The target is adrenodoxin-like protein.

Target sequence: MTKNFIIINFIDKNGIAKSVEATIGLSVLEIARKNNINIEGACGGALACSTCHVIVDEKFYNKLPKATEDEEDMLDLAFDLKPTSRLGCQVIITSEMDGITLQIPSASRNIMLD

Starting minibinder sequence: SYIALYFAFLRLVVRQIKKGEISTAEDLRRFSRRFIRSVASQISEEERRELERMIERFENNDFRDLKEQVIRRAAERQ

Co-folded model of the target and the binder:
Amino acid sequence: MTKNFIIINFIDKNGIAKSVEATIGLSVLEIARKNNINIEGACGGALACSTCHVIVDEKFYNKLPKATEDEEDMLDLAFDLKPTSRLGCQVIITSEMDGITLQIPSASRNIMLD
Amino acid sequence: SYIALYFAFLRLVVRQIKKGEISTAEDLRRFSRRFIRSVASQISEEERRELERMIERFENNDFRDLKEQVIRRAAERQ
């Protein structure tokens, strides 16, 4: 039987790790929501906010498709950006991501809503 | 909705900073007024006032930090 999922890891703002099954083809945001990971997504993945900000581990960051200019512009609005920050709605699960770790930022506030 | 317009405004501000067309608070205020005028027909008077209040708050409290982050990240990607 060929599995259509990988295992990915979320680390919350307190450093607590949770490993979840991530269906290939879904976004990191969708996986997080399915698994009750405490991540916002105010626009529901429409690339109209930056609340689904996650920090990708360095081992995997350069393996991901590059963020589009639109993602980069929206990401610039996120609080507490790191060099490997991405928007979780724009990162689509592939088999190459098995074991990837995603850090939930400690400040999820968005300049747009403060 | 006017909240979606506010997000669109912020996204456009980021783009204008990267182009060098917004660098000072005065540049931002000019852009903001043009933006509000361009969308005024899409929203009610109440919604327009709320959008203006949100934009004014951004102008006064958040623009400097956003500009610094945008410029820093653009330089890091060069």
């Amino acid at each position: 039987m060929t599995k259509n999922f990988i295992i990915i890891n979320f680390i919350d703002k307190n450093g607590i790790a949770k490993s979840v099954e991530a269906t290939i083809g879904l976004s990191v945001l969708e996986i997080a929501r399915k698994n009750n990971i405490n991540i916002e997504g105010a626009c529901g993945g429409a690339l109209a906010c930056s609340t689904c900000h996650v920090i990708v581990d360095e081992k995997f960051y350069n393996k991901l498709p590059k963020a589009t200019e639109d993602e980069e512009d929206m990401l610039d609005l996120a609080f507490d950006l790191k060099p490997t920050s991405r928007l979780g709605c724009q990162v689509i699960i592939t088999s190459e991501m098995d074991g990837i770790t995603l850090q939930i930022p400690s400040a999820s506030r968005n300049i747009m809503l403060d | 909705s006017y909240i979606a317009l506010y997000f669109a405004f912020l996204r456009l501000v980021v783009r204008q900073i990267k182009k060098g067309e917004i660098s000072t608070a005065e540049d931002l205020r000019r852009f903001s007024r043009r933006f509000i005028r361009s969308v005024a027909s899409q929203i009610s008077e109440e919604e327009r006032r709320e959008l203006e209040r949100m934009i004014e708050r951004f102008e006064n409290n958040d623009f400097r930090d956003l500009k610094e982050q945008v410029i820093r990240r653009a330089a890091e990607r060069q």

Every structure and binding outcome here is a computer prediction, not a measurement.

## Variant 1: L66P+R77Q

According to the prediction, L66P+R77Q binds worse than the starting design, which remains the parent sequence, the best so far. In the parent's helix 3, Leu66 rests against target Leu77 and Ile111, and Arg77 forms a salt bridge with target Glu72. The variant cannot be placed reliably on the target. Proline may distort the helix and glutamine removes a charge, so either could be responsible.

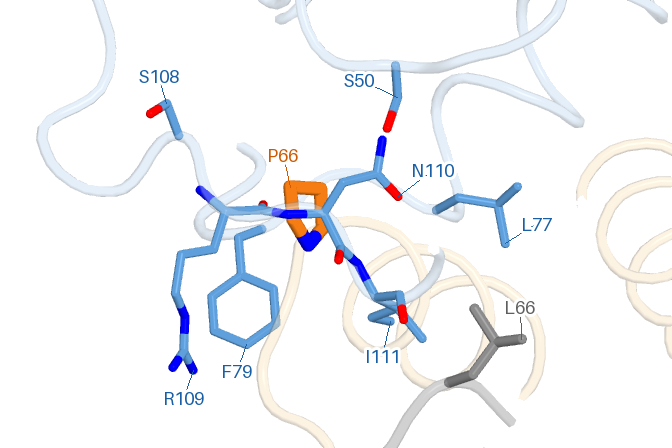
L66P laid onto the parent's pose, with the old side chain gray, the new one orange and target residues, including Leu77 and Ile111, blue. Only one of the repeated predictions is pictured each time, with dashes for its possible hydrogen bonds; the text counts only contacts that most of the models share.

## Variant 2: E50M

Predicted binding with E50M holds about level, and the mutation is not kept. Neither glutamate nor methionine at this helix 3 position touches the target steadily. Binder Arg15 gains a salt bridge to target Glu69, without evident benefit.

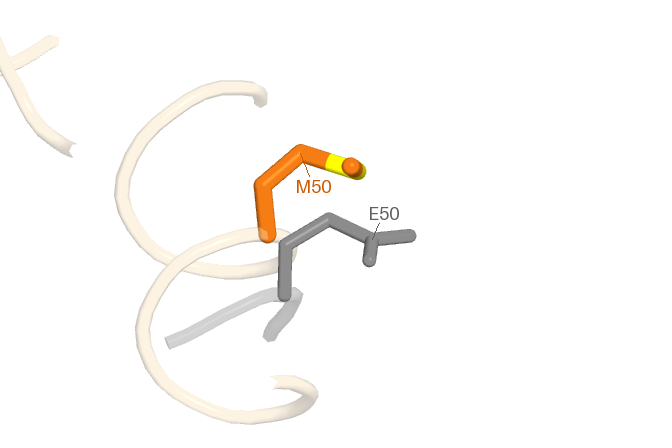
E50M, with no target residue close enough to draw.

## Variant 3: D62L

In a word, the prediction for D62L is neutral, so the parent sequence stays. In helix 3, Asp62 lies against target Ile111, whereas leucine meets target Met112, as do binder Phe58 and Leu66. Binder Tyr6 adds a hydrogen bond to that methionine's backbone. The new arrangement seems worth about as much as the old.

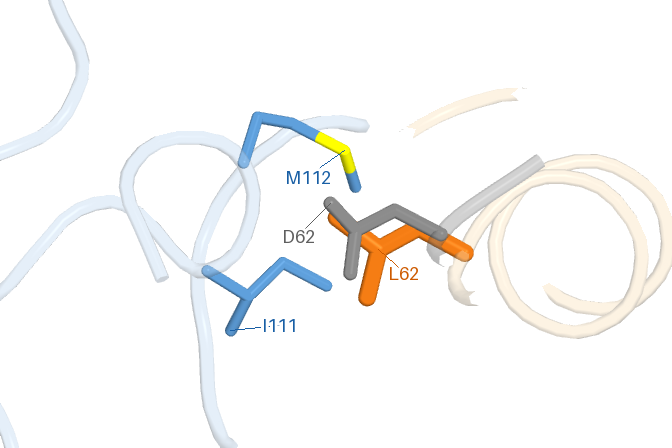
D62L beside target Ile111 and Met112.

## Variant 4: D62E

The predicted call on D62E is that it enhances binding, and it becomes the parent sequence. Glu62 trades the contact with target Ile111 for a salt bridge to target Arg109. Glutamate is one carbon longer than aspartate, which probably lets the same charge reach a partner. Binder Phe7 also meets Arg109, and binder Tyr6 and Met54 reach target Leu113, while binder Leu10 leaves target Met112.

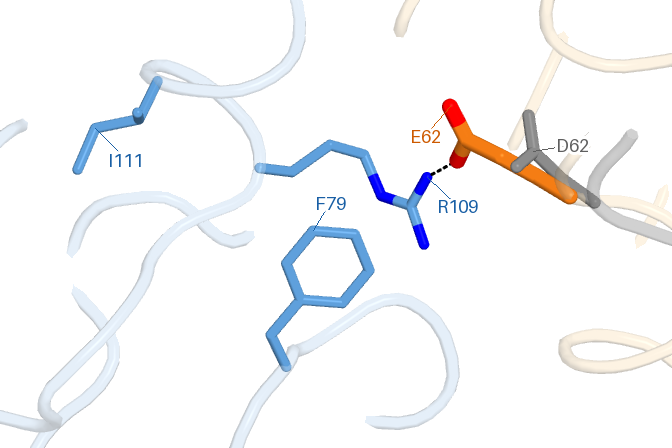
D62E with target Phe79, Arg109 and Ile111.

## Variant 5: Q69H+V70L

The Q69H+V70L form is expected to grip the target far less tightly and is discarded. In the parent's helix 3, Gln69 hydrogen-bonds to the backbone of target Asp76 and Ala78 and touches target Leu81, while Val70 sits against target Asp76. No dependable bound structure emerges. Histidine may miss those hydrogen bonds, or leucine may crowd the site.

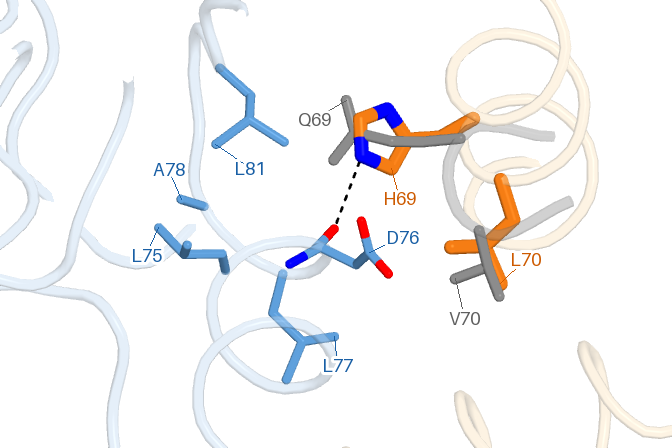
Q69H+V70L near target Asp76, Ala78 and Leu81.

## Variant 6: E62L+R73K

Set against the parent sequence, E62L+R73K is far inferior in modelled binding and is dropped. Leucine cannot keep binder Glu62's salt bridge to target Arg109. Lysine replaces Arg73 of helix 3, which pairs with target Glu72 and Asp76, hydrogen-bonds to the Glu72 backbone and touches target Leu81. The variant's placement is uncertain, and this pair alone cannot apportion the loss.

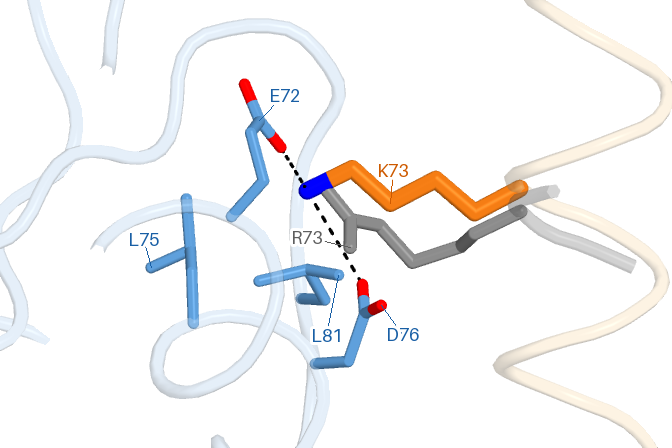
R73K with target Glu72, Leu75, Asp76 and Leu81.

## Variant 7: L10Q+R15N

The prediction has L10Q+R15N binding far worse than the parent sequence, which stands. In helix 1, Leu10 contacts target Leu77 and Arg109, and Arg15 forms salt bridges with target Asp70 and Asp73. The variant has no trustworthy docked position. Making a hydrophobic contact polar and removing a charge opposite two acids are both plausible costs.

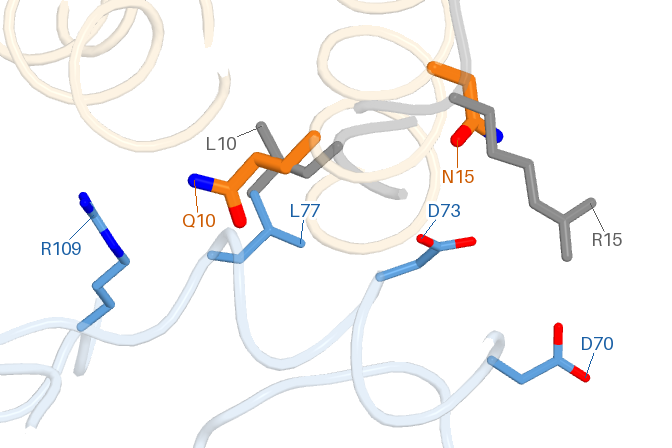
L10Q+R15N with target Asp70, Asp73, Leu77 and Arg109.

## Variant 8: Q69N

Computed binding with Q69N worsens, so binder Gln69 stays. Asparagine keeps the hydrogen bond to the backbone of target Asp76 but loses target Ala78 and Leu81. Binder Tyr6 and Met54 also lose target Leu113. The amide is the same but sits on a shorter side chain, which suggests that reach matters here.

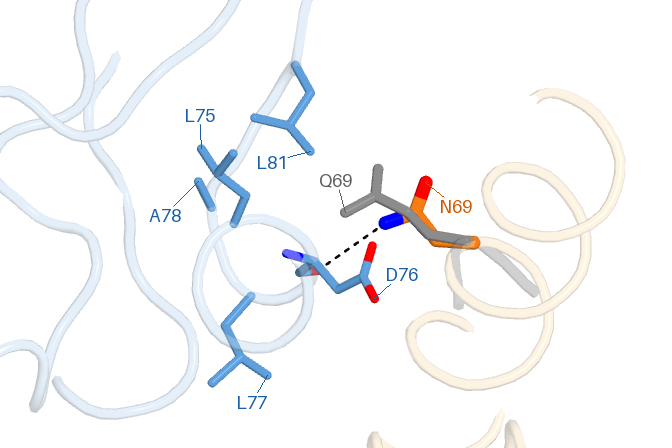
Q69N beside target Asp76, Ala78 and Leu81.

## Variant 9: V14Y

Summed up briefly, the forecast for V14Y is far worse, and valine is retained. Val14 of helix 1 nestles among target Asp73, Asp76 and Leu77. With tyrosine, no reliable complex is found, probably because the ring is too large for a space that suits valine.

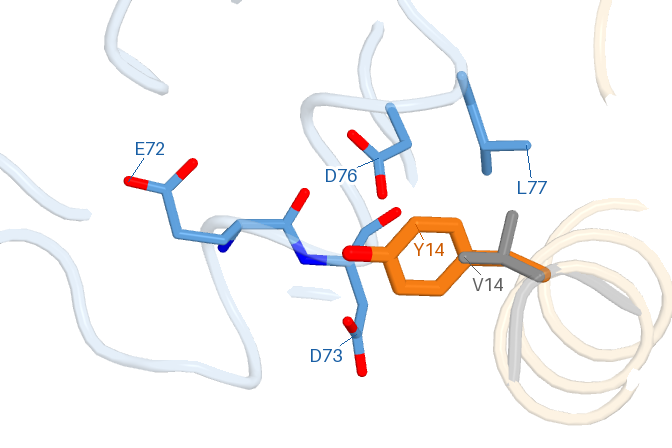
V14Y laid onto the parent's pose, near target Asp73, Asp76 and Leu77.

## Variant 10: V14R+R73L

For V14R+R73L, the predicted call is greatly reduced binding, and neither mutation is kept. The bound arrangement is unresolved. Arginine at binder position 14 might seem suited to target Asp73 and Asp76, but it may be too bulky, as tyrosine appears to be. Meanwhile, leucine at binder position 73 cannot form the salt bridges to target Glu72 and Asp76.

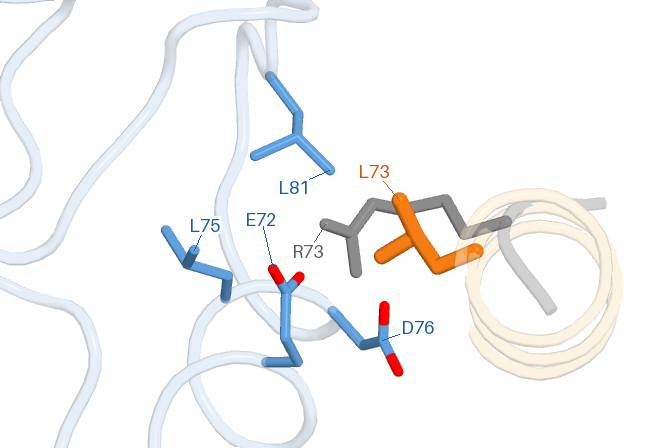
R73L laid onto the parent's pose, near target Glu72, Asp76 and Leu81.

## Variant 11: R73K

The R73K form is predicted to hold the target far less tightly, and it is set aside. It has no dependable placement, so this mutation suffices for a large loss without E62L. Lysine preserves the charge but lacks arginine's broad guanidinium group, which probably lets one side chain engage target Glu72, its backbone and target Asp76 together.

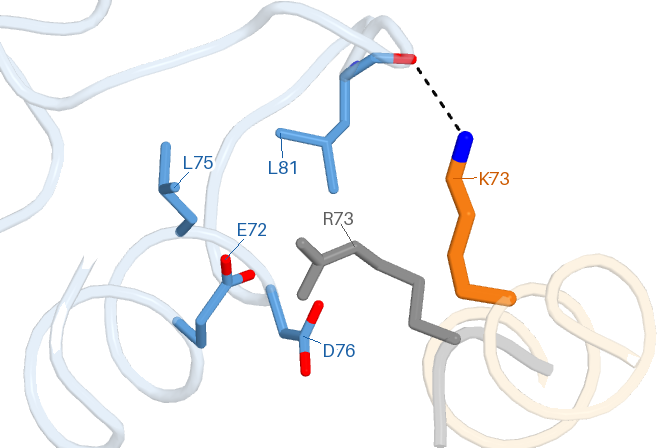
R73K among target Glu72, Leu75, Asp76 and Leu81.

## Variant 12: R77A

Compared with the parent sequence, R77A shows far inferior computed binding and is dropped. Arg77, at the end of helix 3, pairs with target Glu72 and Asp76 in this parent. Alanine offers neither charge nor reach, and the variant cannot be docked with confidence. Even this near-terminal arginine appears to be an anchor.

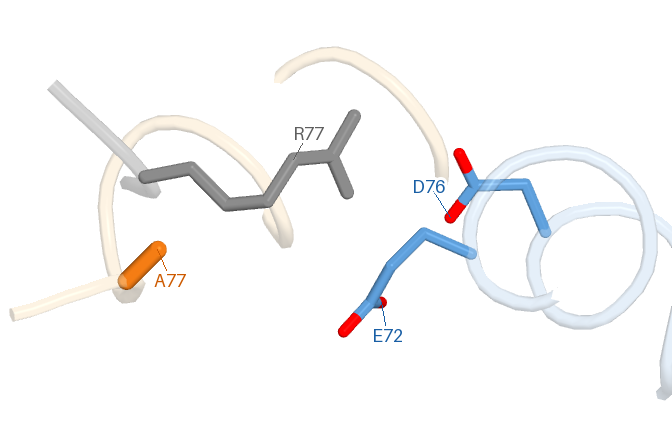
R77A opposite target Glu72 and Asp76.

## Variant 13: V70K

According to the prediction, V70K binds far worse, so binder Val70 stays. Valine lies against target Asp76, where lysine might be expected to add a salt bridge, yet no credible complex results. A compact fit may matter more than charge here, especially as binder Arg73 and Arg77 already pair with that acid.

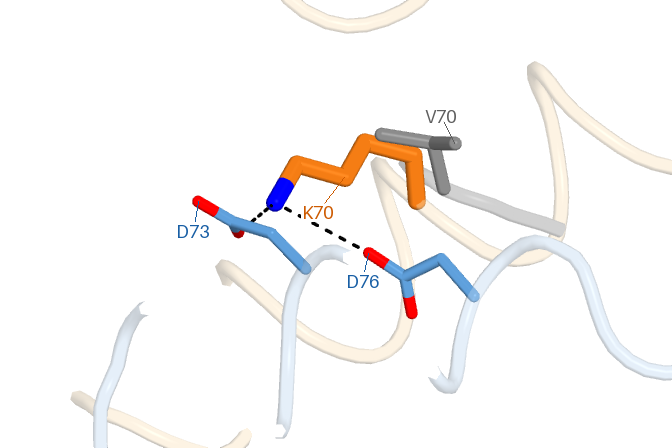
V70K near target Asp73 and Asp76.

## Variant 14: R73H

Modelled binding with R73H worsens, and the parent sequence is unchanged. The variant's position on the target is uncertain. Histidine is shorter than arginine and mostly uncharged at neutral pH, so it probably cannot maintain the salt bridges to target Glu72 and Asp76.

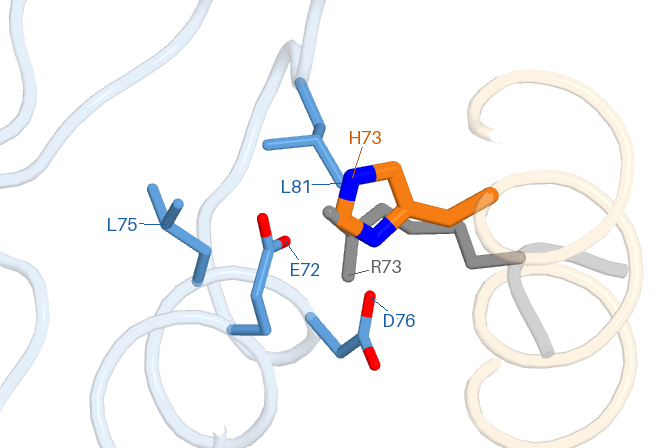
R73H with target Glu72, Asp76 and Leu81.

## Variant 15: F7W

In a word, F7W is predicted to be better, and it joins D62E in the parent sequence. Phe7 of helix 1 touches target Cys49, Arg109 and Leu113. Tryptophan keeps the first two, gives up Leu113 and adds target Ala48, Ser50, Thr51, Met74, Leu77 and Ile111. Its larger ring seems to fill the space between the target's loops and helix more fully. Binder Ile3, Tyr6 and Met54 also settle against target Ile111, with Tyr6 leaving Leu113.

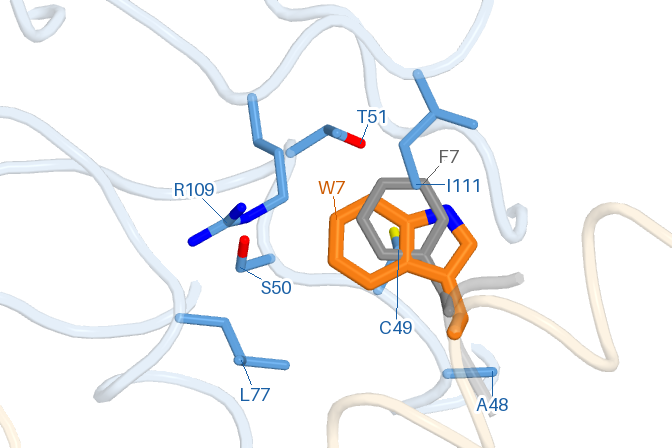
F7W among target Ala48, Cys49, Ser50, Thr51, Leu77, Arg109 and Ile111.

## Variant 16: E50M+N60R

The computed verdict on E50M+N60R is enhanced binding, and both helix 3 mutations are carried forward. Met50 now touches target Leu113, where Glu50 has no steady contact, while neither residue at position 60 engages the target. Binder Arg57 gains a hydrogen bond to the backbone of target Ile111, and binder Trp7 loses target Ser50. E50M is neutral in the starting design, so the intervening mutations may have brought Leu113 within reach, although Arg60 could also contribute.

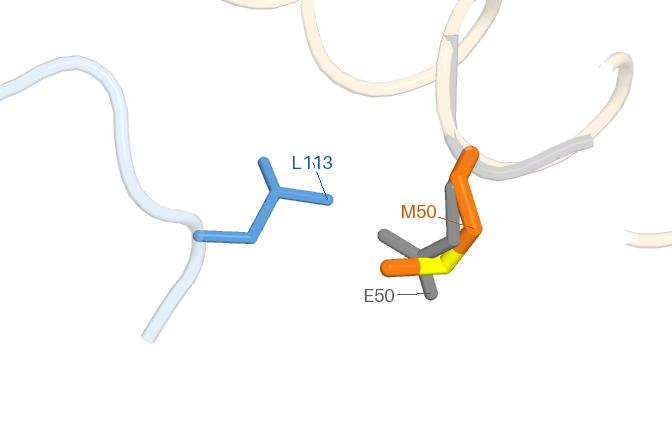
E50M beside target Leu113.

## Variant 17: S41G+M50E

The S41G+M50E form has a weaker predicted grip and is not kept. With glutamate restored, binder position 50 loses target Leu113, as do binder Arg53 and Met54, and binder Arg57 loses its bond to the target Ile111 backbone. This supports a role for Met50 without isolating it. Neither serine nor glycine at binder position 41 makes steady contact, but glycine could destabilize helix 2.

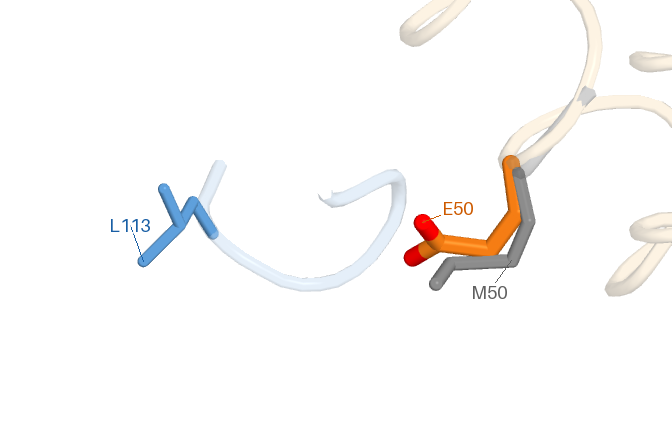
M50E beside target Leu113.

## Variant 18: A25E

Set against the parent sequence, A25E is practically indistinguishable in predicted binding and is not adopted. Neither alanine nor glutamate at this helix 2 position has a lasting contact with the target, which probably explains why the added charge matters so little.

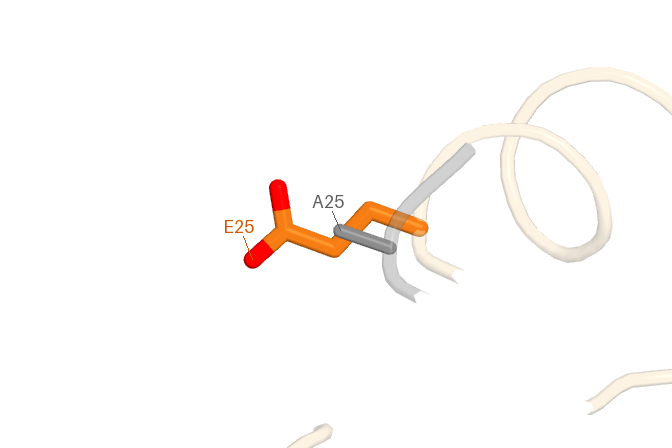
A25E, with no target residue near enough to show.

## Variant 19: E68P

According to the prediction, E68P binds about as well as the parent sequence, which is retained. Position 68 of helix 3 has no steady target contact with either side chain. Binder Gln69 loses its hydrogen bond to target Ala78, and binder Arg73 its packing against target Asp76. The contacts do not explain why these losses, and a proline within a helix, are tolerated.

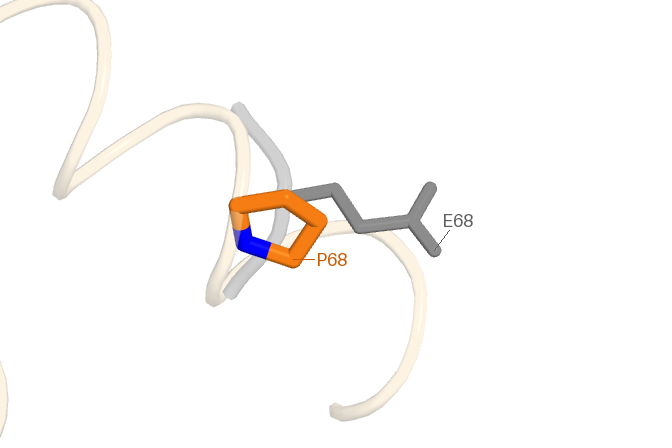
E68P, with no target residue within drawing distance.

## The final design

The best design is variant 16, which carries F7W+E50M+N60R+D62E. It is predicted to bind far better than the starting design, and its interface is modelled with confidence.

Final sequence: SYIALYWAFLRLVVRQIKKGEISTAEDLRRFSRRFIRSVASQISEEERRMLERMIERFERNEFRDLKEQVIRRAAERQ

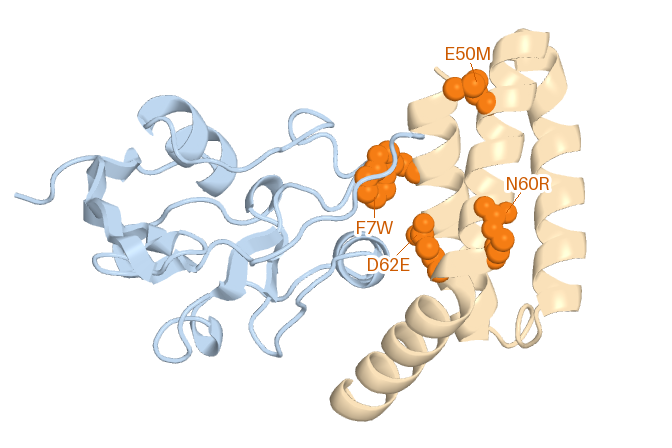
The whole final complex, with the target pale blue, the binder pale orange and the side chains that differ from the start as orange spheres.

## What this target wants

The predictions favor positive side chains facing the target's acidic helix. Binder Arg15 and Lys18 between them pair with target Asp70, Asp73 and Asp76, while binder Arg73 and Arg77 cover target Glu72 and Asp76. Binder position 73 prefers arginine to both lysine and histidine. Nearby, the predictions favor compact valines at binder positions 14 and 70, and a glutamine at 69 long enough to reach the backbone of both target Asp76 and Ala78. Binder Leu10 and Leu66 cover target Leu77, though neither is tested alone.

Toward the target's loops, the predictions favor tryptophan at binder position 7 for broad packing and glutamate at 62 to reach target Arg109. Less certainly, they favor methionine at binder position 50, against target Leu113.

The changes to avoid in the binder, as modelled, are long or bulky side chains at 14 and 70, a shorter amide at 69, and the loss of arginine at 73 or 77.